# Side-chain swaps in a minibinder against glutathione S-transferase

The target was a glutathione S-transferase from Mycosphaerellaceae.

Target sequence: MPDLILHEYSWSGNCYKIRLTASLLGIKLKDRLEYDVLKGETRTPEYLSKVNANGRIPVLQIGEDTFLPESGAACHYLADGTNLLPTDRLQRAQVLQWMFFEQYSFEPYAGTLRFWLAKRDLESLSQEQKESIPEKRKQGDAALAIMNEHLSTRMFFVAEKLTVADVALYAYTHVAPEGGFDLSIFPHVQAWCERIARQPGYVAVN

Starting minibinder: VSYEDLSPREKRKADRALAKRALADFDAAYRAGVFAPEEVKPYNLESFVDFFRARQGDPTPEQLQILEDVFLDDLFQ

Predicted starting complex, target first:
């Protein structure tokens, strides 16, 4: 395994996806480089040209000169050939399906509300942002309801075993209460979160 | 329908759309080197607001809050 360096803003749930994946696999990160994203540290000419032209974290650095942006891609890279990614063609696609669901259908609501309510605060939000909270809550609840129904007959999202699909979904699900979500109305999601937290190699978001 | 005819809620949505377009323009200008990057070291809120002011005029206090929100949301993503 080449040396792995995580370029991150450690508070971000997307960065946590990579730390959790690595820890579940017993993969050592050689270093974790912290960026203050709210001060524009991922938008410097050096960062944009060398690390990520999209100006975002996380980025997994693989050896000296390879930089892999996108948390889902980094998790997939780490999990390939391991028990966190199935070998069956359909099950591999289902892992991607749930990772895209997380990124498109859940994180824009759960991640945004966490940032607004836990990192910033209600008093710092514009009136426009405050007015959008109910709809974002509704959309996040809709995603949680789909997850809860799926988990009503399953222990994990794909192949009845822990995969990076679970890691990707767990990252923002378990901290969703910081954004005002109530997980108690989604009992299968809540039980699944407890199940993930008990896995060997689990590491906390902090 | 002119901006003045919009409800307060519709005005806020229009102001957000304008702020998002302005941020995209700011980002493109920054990457293209229209600003001298060595002269303006940080990609920051002050620079973005100055960019907006030069093209759109002084923002109202409410518009300024929207500019800040749009900027911070983009940086955090």
């Amino acid at each position: 395994m080449p040396d792995l360096i995580l370029h991150e803003y450690s508070w971000s749930g997307n960065c946590y996806k990579i730390r959790l994946t690595a820890s579940l696999l017993g993969i050592k990160l050689k270093d974790r480089l912290e960026y203050d994203v709210l001060k524009g540290e991922t938008r410097t000419p050096e960062y944009l040209s060398k690390v990520n032209a999209n100006g975002r974290i996380p980025v997994l650095q693989i050896g000296e000169d390879t930089f892999l942006p996108e948390s889902g891609a980094a998790c997939h890279y780490l999990a390939d050939g391991t028990n966190l990614l199935p070998t069956d063609r359909l099950q591999r696609a289902q892992v991607l399906q749930w990772m895209f669901f997380e990124q498109y259908s859940f994180e824009p609501y759960a991640g945004t509300l966490r940032f607004w309510l836990a990192k910033r605060d209600l008093e710092s939000l514009s009136q426009e942002q405050k007015e959008s909270i109910p709809e974002k809550r509704k959309q996040g609840d809709a995603a949680l309801a789909i997850m809860n129904e799926h988990l009503s007959t399953r222990m994990f999202f794909v192949a009845e075993k822990l995969t990076v699909a679970d890691v990707a979904l767990y990252a923002y699900t378990h901290v969703a209460p910081e954004g005002g979500f109530d997980l108690s109305i989604f009992p299968h999601v809540q039980a699944w979160c407890e199940r993930i937290a008990r896995q060997p190699g689990y590491v906390a978001v902090n | 329908v002119s901006y003045e005819d919009l409800s307060p809620r519709e005005k806020r949505k229009a102001d957000r759309a304008l702020a998002k377009r302005a941020l995209a323009d700011f980002d493109a200008a920054y990457r293209a080197g229209v600003f001298a990057p060595e002269e303006v070291k940080p990609y920051n809120l002050e620079s973005f607001v100055d960019f907006f002011r030069a093209r759109q005029g002084d923002p109202t206090p409410e518009q300024l809050q929207i500019l800040e929100d749009v900027f911070l949301d983009d940086l955090f993503q």

However plausible they look, all the structures and binding effects here were computed, not measured.

## R16→I/D73→G

The first mutant changed two helices at once. Binder R16, in helix 1, lay against target E128 in a salt bridge. Binder D73, in helix 3, rested on target W116 and hydrogen-bonded to both W116 and Q129.

The mutant was predicted to bind far worse than the starting design, which remained the incumbent. No reliable complex emerged. Stripping both sets of polar contacts was a plausible cause, as was a helix loosened by glycine, but neither swap could be blamed alone.

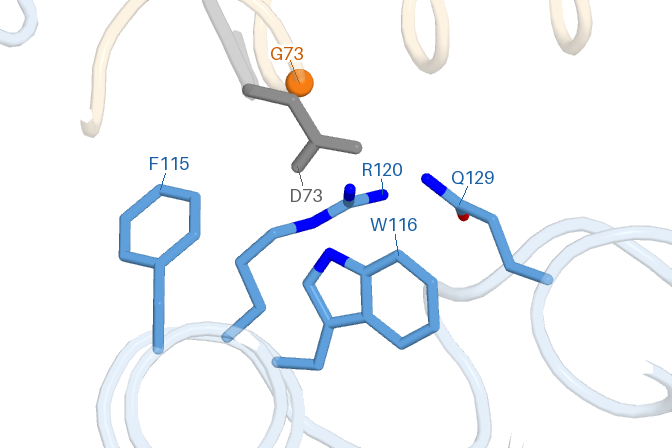
D73→G near target F115, W116, R120 and Q129, with the old side chain in gray, the new one in orange and target residues in blue. Each close-up shows one of several predicted models, with close polar atoms joined by dashes; the text counts only contacts that most of the models share.

## F71→L

Binder F71, in helix 3, had no lasting contact with the target. With leucine there, the design was predicted to bind better and became the incumbent. L71 found no steady partner either, so the contacts did not explain the gain. Leucine favors helices and may have steadied this one.

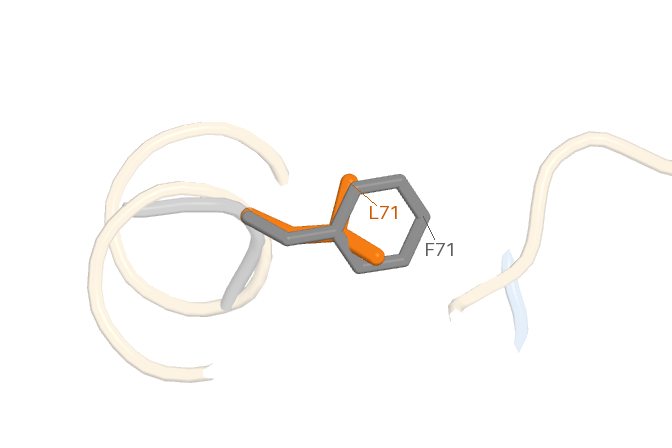
F71→L, with no target residue near enough to show.

## D69→E

This swap lengthened a helix 3 acid by one methylene. Binder D69 formed a salt bridge with target R120, hydrogen-bonded to the backbone and side chain of S126, and leaned on Q129.

The longer version was predicted to bind worse and was dropped. E69 kept a hydrogen bond to target S126 and still touched Q129, but lost its links to R120 and the S126 backbone. Binder Q65 also let go of the target S124 backbone, while binder R16 gained a hydrogen bond to target S126. The extra reach probably put the carboxylate out of register with this polar patch.

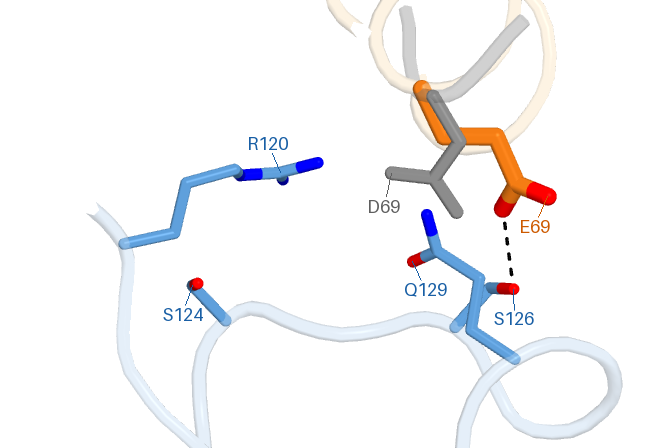
D69→E among target R120, S124, S126 and Q129.

## D74→G

Glycine replaced binder D74, a helix 3 residue that held target R43 and R56 through both salt bridges and backbone hydrogen bonds. The incumbent stayed, as the mutant was predicted to bind worse.

G74 retained only the backbone bond to target R43. Elsewhere, binder D27 paired with that arginine, while binder R31 bonded to the target N54 backbone but brought its positive charge close to target R43. These adjustments apparently could not replace a carboxylate serving both arginines.

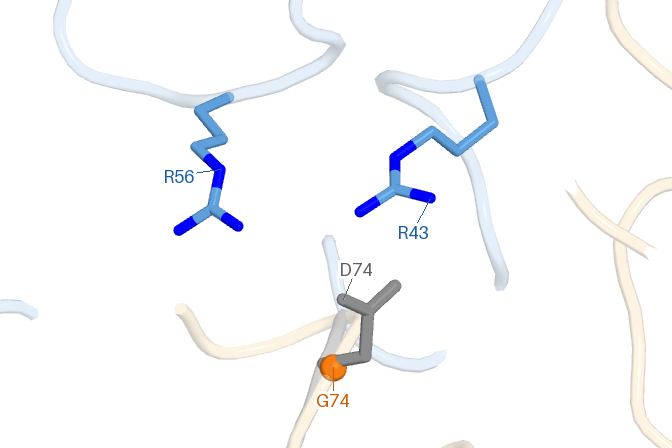
D74→G beside target R43 and R56.

## R31→Q/F76→G

Binder R31, in helix 1, hydrogen-bonded to the backbone of target A53. Binder F76, in helix 3, nestled among the rings of target Y9, W11 and F115.

With glutamine and glycine in their places, the design was predicted to bind much worse and was discarded. It could not be placed on the target with any certainty. Emptying the aromatic pocket seemed a likely cause, although the paired swaps left each one's share unknown.

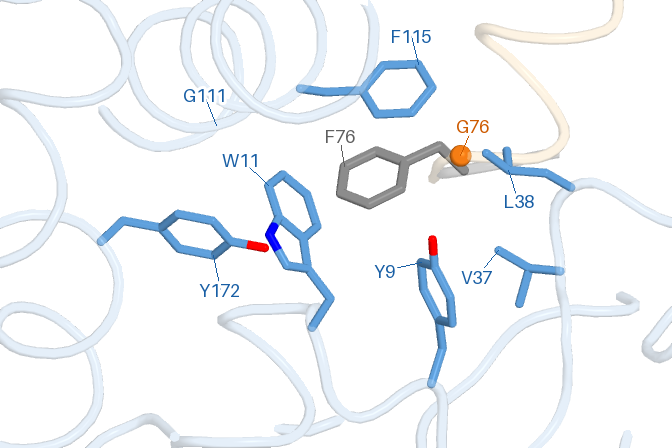
F76→G with surrounding target residues, including Y9, W11 and F115.

## R16→E

Here the charge was reversed at binder R16, the salt-bridge partner of target E128. The mutant was predicted to bind worse and went no further. E16 still lay against target E128, but now acid faced acid. Trading attraction for repulsion was the simplest explanation.

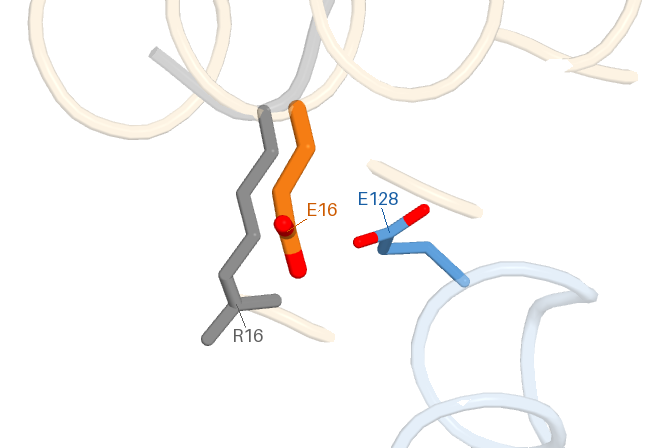
R16→E opposite target E128.

## F35→A

Binder F35, a helix 1 residue with no persistent target contact, was trimmed to alanine. Predicted to bind better, this mutant took over as the incumbent, carrying F71→L with it. A35 did not engage the target steadily either. Removing the ring may have changed how the binder's helices settled, but the contacts offered no explanation.

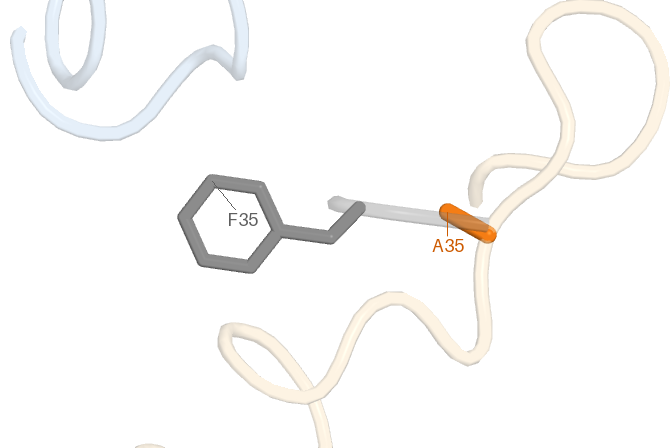
F35→A, with the earlier binder superimposed on the new pose and no target residue within drawing range.

## F76→Y

Tyrosine added a hydroxyl to the binder ring that sat against target Y9, W11 and F115. The mutant was predicted to bind about as well as the incumbent, so phenylalanine stayed.

Y76 preserved the aromatic packing and added a hydrogen bond to target Y172. That bond may only have repaid the cost of taking the hydroxyl out of water.

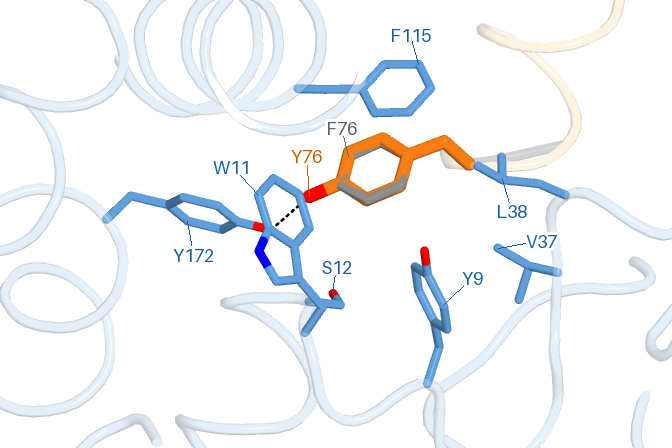
F76→Y amid target residues including Y9, W11, F115 and Y172.

## Q77→D

The binder's C-terminal residue, Q77, hydrogen-bonded through its backbone to target R56. An aspartate version was predicted to bind worse and was set aside.

The backbone bond survived, but D77 made no salt bridge with the arginine, and binder Y30 lost its packing against target L48. The added acid may have nudged the binder's position, though the local contacts did not show why.

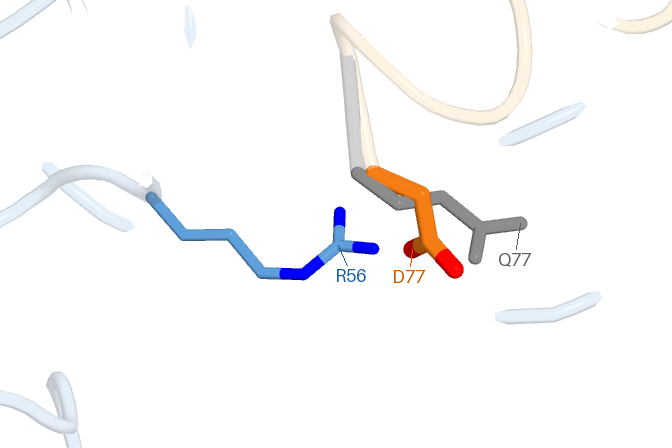
Q77→D next to target R56.

## I66→V/Q77→R

This mutant shortened binder I66, which only grazed target S126 from helix 3, and put arginine at binder Q77, whose backbone bonded to target R56. Predicted binding was essentially unchanged, and neither swap was kept.

V66 still just brushed target S126. R77 held the backbone bond and lay against target R56, bringing like charges together. The added packing may have offset the repulsion, but the effects of the two swaps could not be separated.

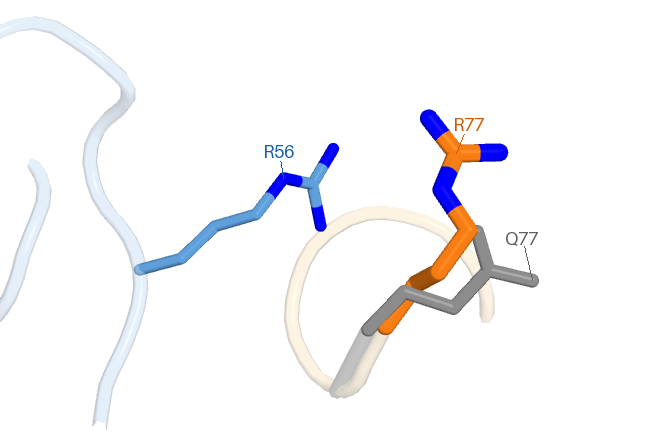
Q77→R alongside target R56.

## F76→P

Proline took the place of binder F76, the ring cradled by target Y9, W11 and F115. The result was predicted to bind far worse, and the incumbent stood.

There was no trustworthy bound structure to inspect. Proline probably reached too little of the pocket, and with its constrained backbone and missing amide hydrogen it may also have distorted the end of helix 3.

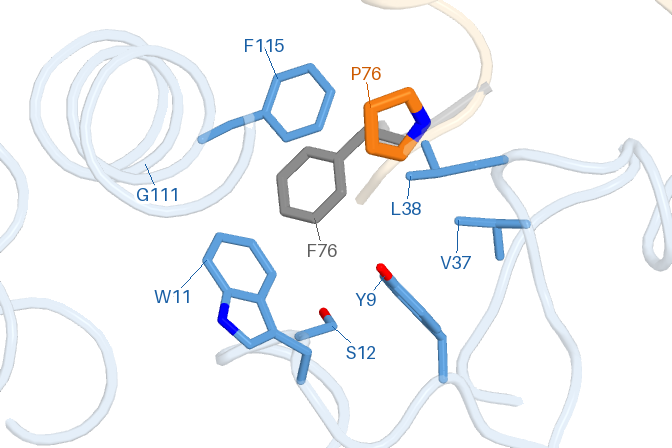
F76→P with nearby target residues, including Y9, W11, L38 and F115.

## A22→V/P37→K

Neither binder A22, in helix 1, nor binder P37, in the following loop, touched the target consistently. With valine and lysine at these positions, the design was predicted to bind better, and both swaps joined the incumbent.

The new residues also lacked steady target contacts, leaving the gain unexplained. Valine might have improved the binder's own packing, or lysine relaxed the loop, but neither was tested alone.

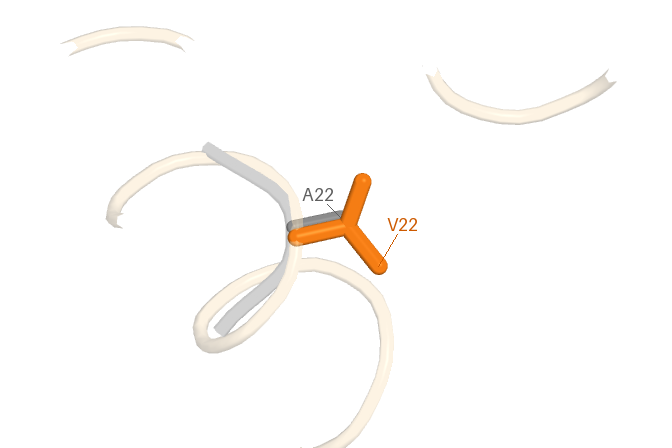
A22→V, with no target residue close enough to appear.

## F76→I

A branched aliphatic side chain replaced the binder's ring against target Y9, W11 and F115. This mutant was predicted to bind much like the incumbent and was not adopted.

I76 touched target Y9, L38 and F115, giving up W11. Binder D69 lost its packing against target S126, and binder Q77 its backbone bond to target R56. The pocket seemed to need hydrophobic bulk more than aromaticity itself.

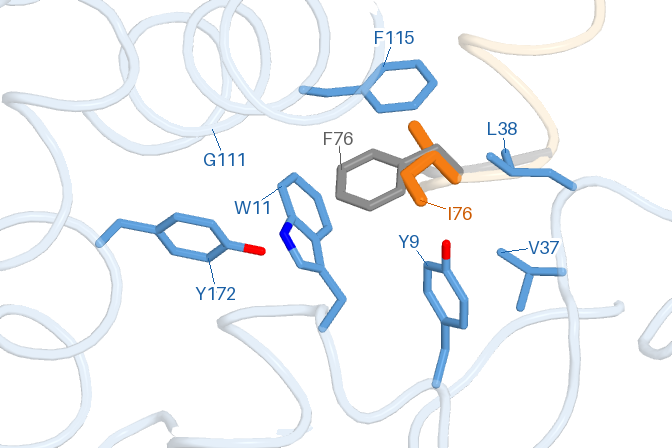
F76→I surrounded by target residues including Y9, W11, L38 and F115.

## D69→N

Asparagine removed the charge from binder D69, which bridged to target R120, hydrogen-bonded to S126 and rested against S126 and Q129. Predicted binding hardly moved, and aspartate was retained.

N69 hydrogen-bonded to target R120, Q129 and the S124 backbone, while still leaning on Q129. The salt bridge thus appeared dispensable when a rearranged set of hydrogen bonds took its place.

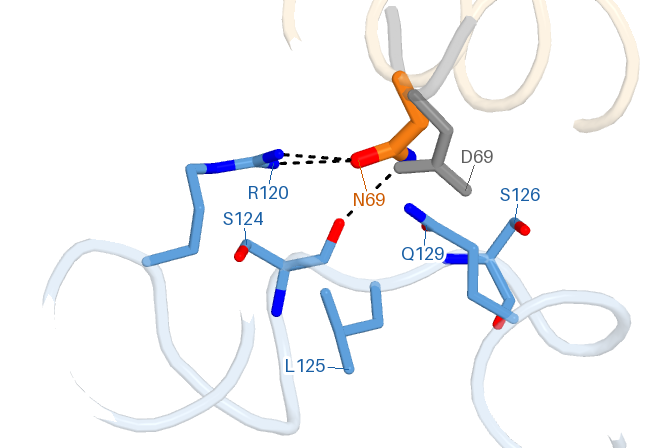
D69→N facing target R120, S124, L125, S126 and Q129.

## D69→W

The same binder aspartate, with its ties to target R120, S126 and Q129, was exchanged for a bulky indole. The mutant was predicted to bind about equally well, leaving the incumbent in place.

W69 spread across target F115, W116, R120, S124, L125 and Q129, hydrogen-bonding to Q129 and the S124 backbone. However, binder L72 came off target R120, and binder D73 lost its bond to target Q129. The broader contact probably gained about as much as it cost the neighbors.

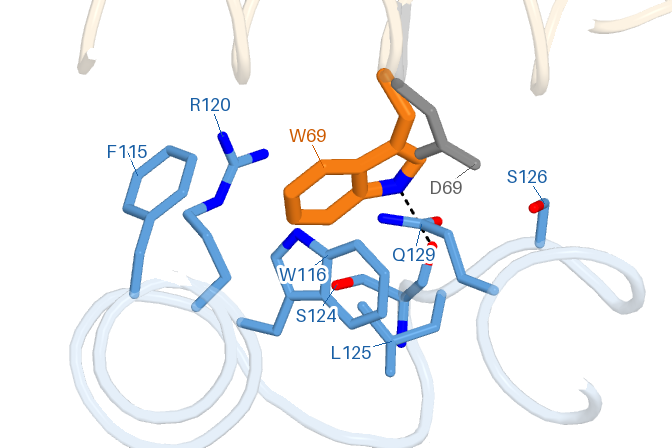
D69→W with target F115, W116, R120, S124, L125, S126 and Q129.

## D73→E

Binder D73, which sat against target W116 and hydrogen-bonded to W116 and Q129, was extended to glutamate. The design was predicted to bind worse, so the swap was left behind.

E73 still touched target W116 and bonded to Q129, but the hydrogen bond to the tryptophan was gone. Binder D69 also lost its packing against target S126 and its bond to that residue's backbone. Since the charge was unchanged, length was the likely problem.

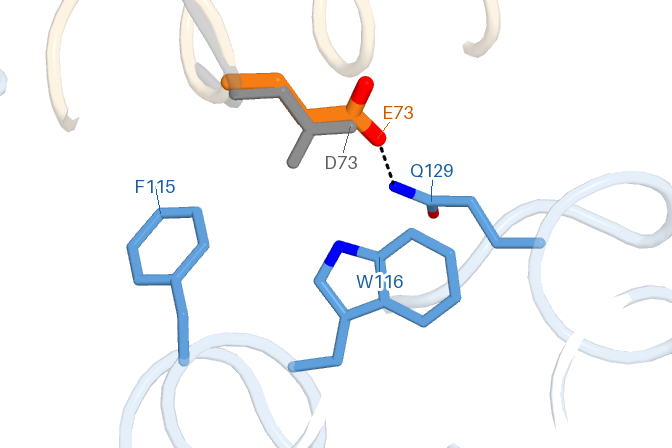
D73→E near target F115, W116 and Q129.

## A14→V/E39→P

Binder A14, in helix 1, and binder E39, in a loop, had no regular partners on the target. Carrying valine and proline there, the mutant was predicted to bind about the same, and the incumbent was kept. Neither new residue made a stable target contact, which fitted the lack of change.

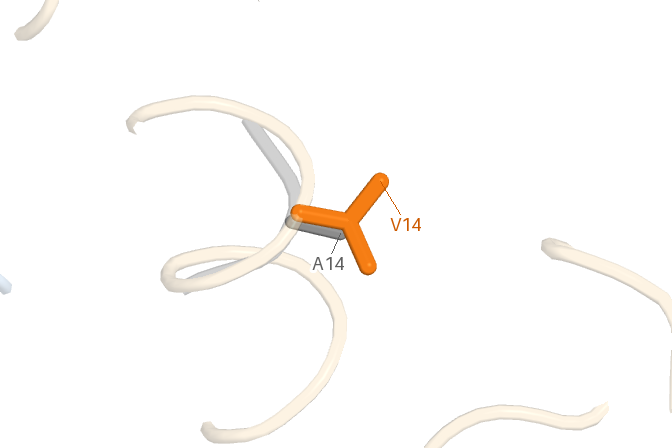
A14→V, with no target residue in range to draw.

## The final design and what the target wanted

The best design carried A22→V/F35→A/P37→K/F71→L. It was predicted to bind far better than the starting minibinder, with a confidently modelled interface.

Final sequence: VSYEDLSPREKRKADRALAKRVLADFDAAYRAGVAAKEEVKPYNLESFVDFFRARQGDPTPEQLQILEDVLLDDLFQ

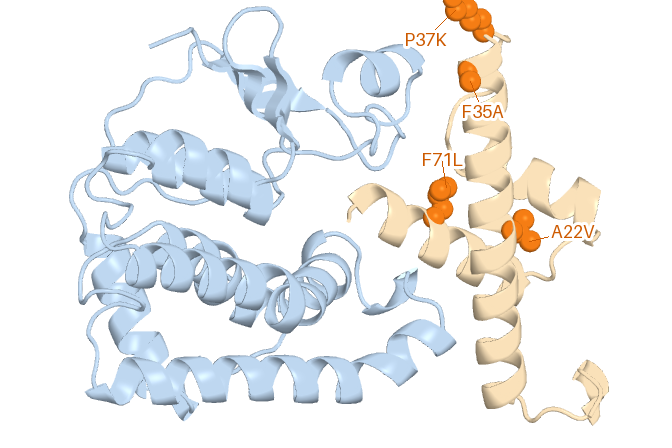
The whole final complex, with the target in pale blue, the binder in pale orange and the side chains that differ from the start as orange spheres.

None of the retained swaps made steady target contact, so their predicted benefit was presumably indirect. Helix 3 carried most of the modelled interface. Alongside its aspartates and F76, binder L72 and L75 covered target L38, and binder Q65 bonded to the target backbone at S124 and L125. From outside that helix, binder R12 and R16 paired with target E131 and E128, respectively, and binder Y30 and Y43 held target R43.

The predictions favored a positive side chain at binder position 16, a short acid at 73 for target W116 and Q129, and an acid at 74 for target R43 and R56. At 76 they favored hydrophobic bulk against target Y9 and F115, with phenylalanine, tyrosine and isoleucine roughly equivalent. Position 69 accepted aspartate, asparagine or tryptophan, all of which stayed in touch with target R120.

They disfavored acids at binder positions 16 and 77, glutamate at 69 or 73, glycine at 74 and proline at 76. Glycine at 73 or 76 was also suspect, though each was tried only with another swap. Overall, the predictions favored preserving the charged and hydrophobic anchors while varying the binder positions that supported them.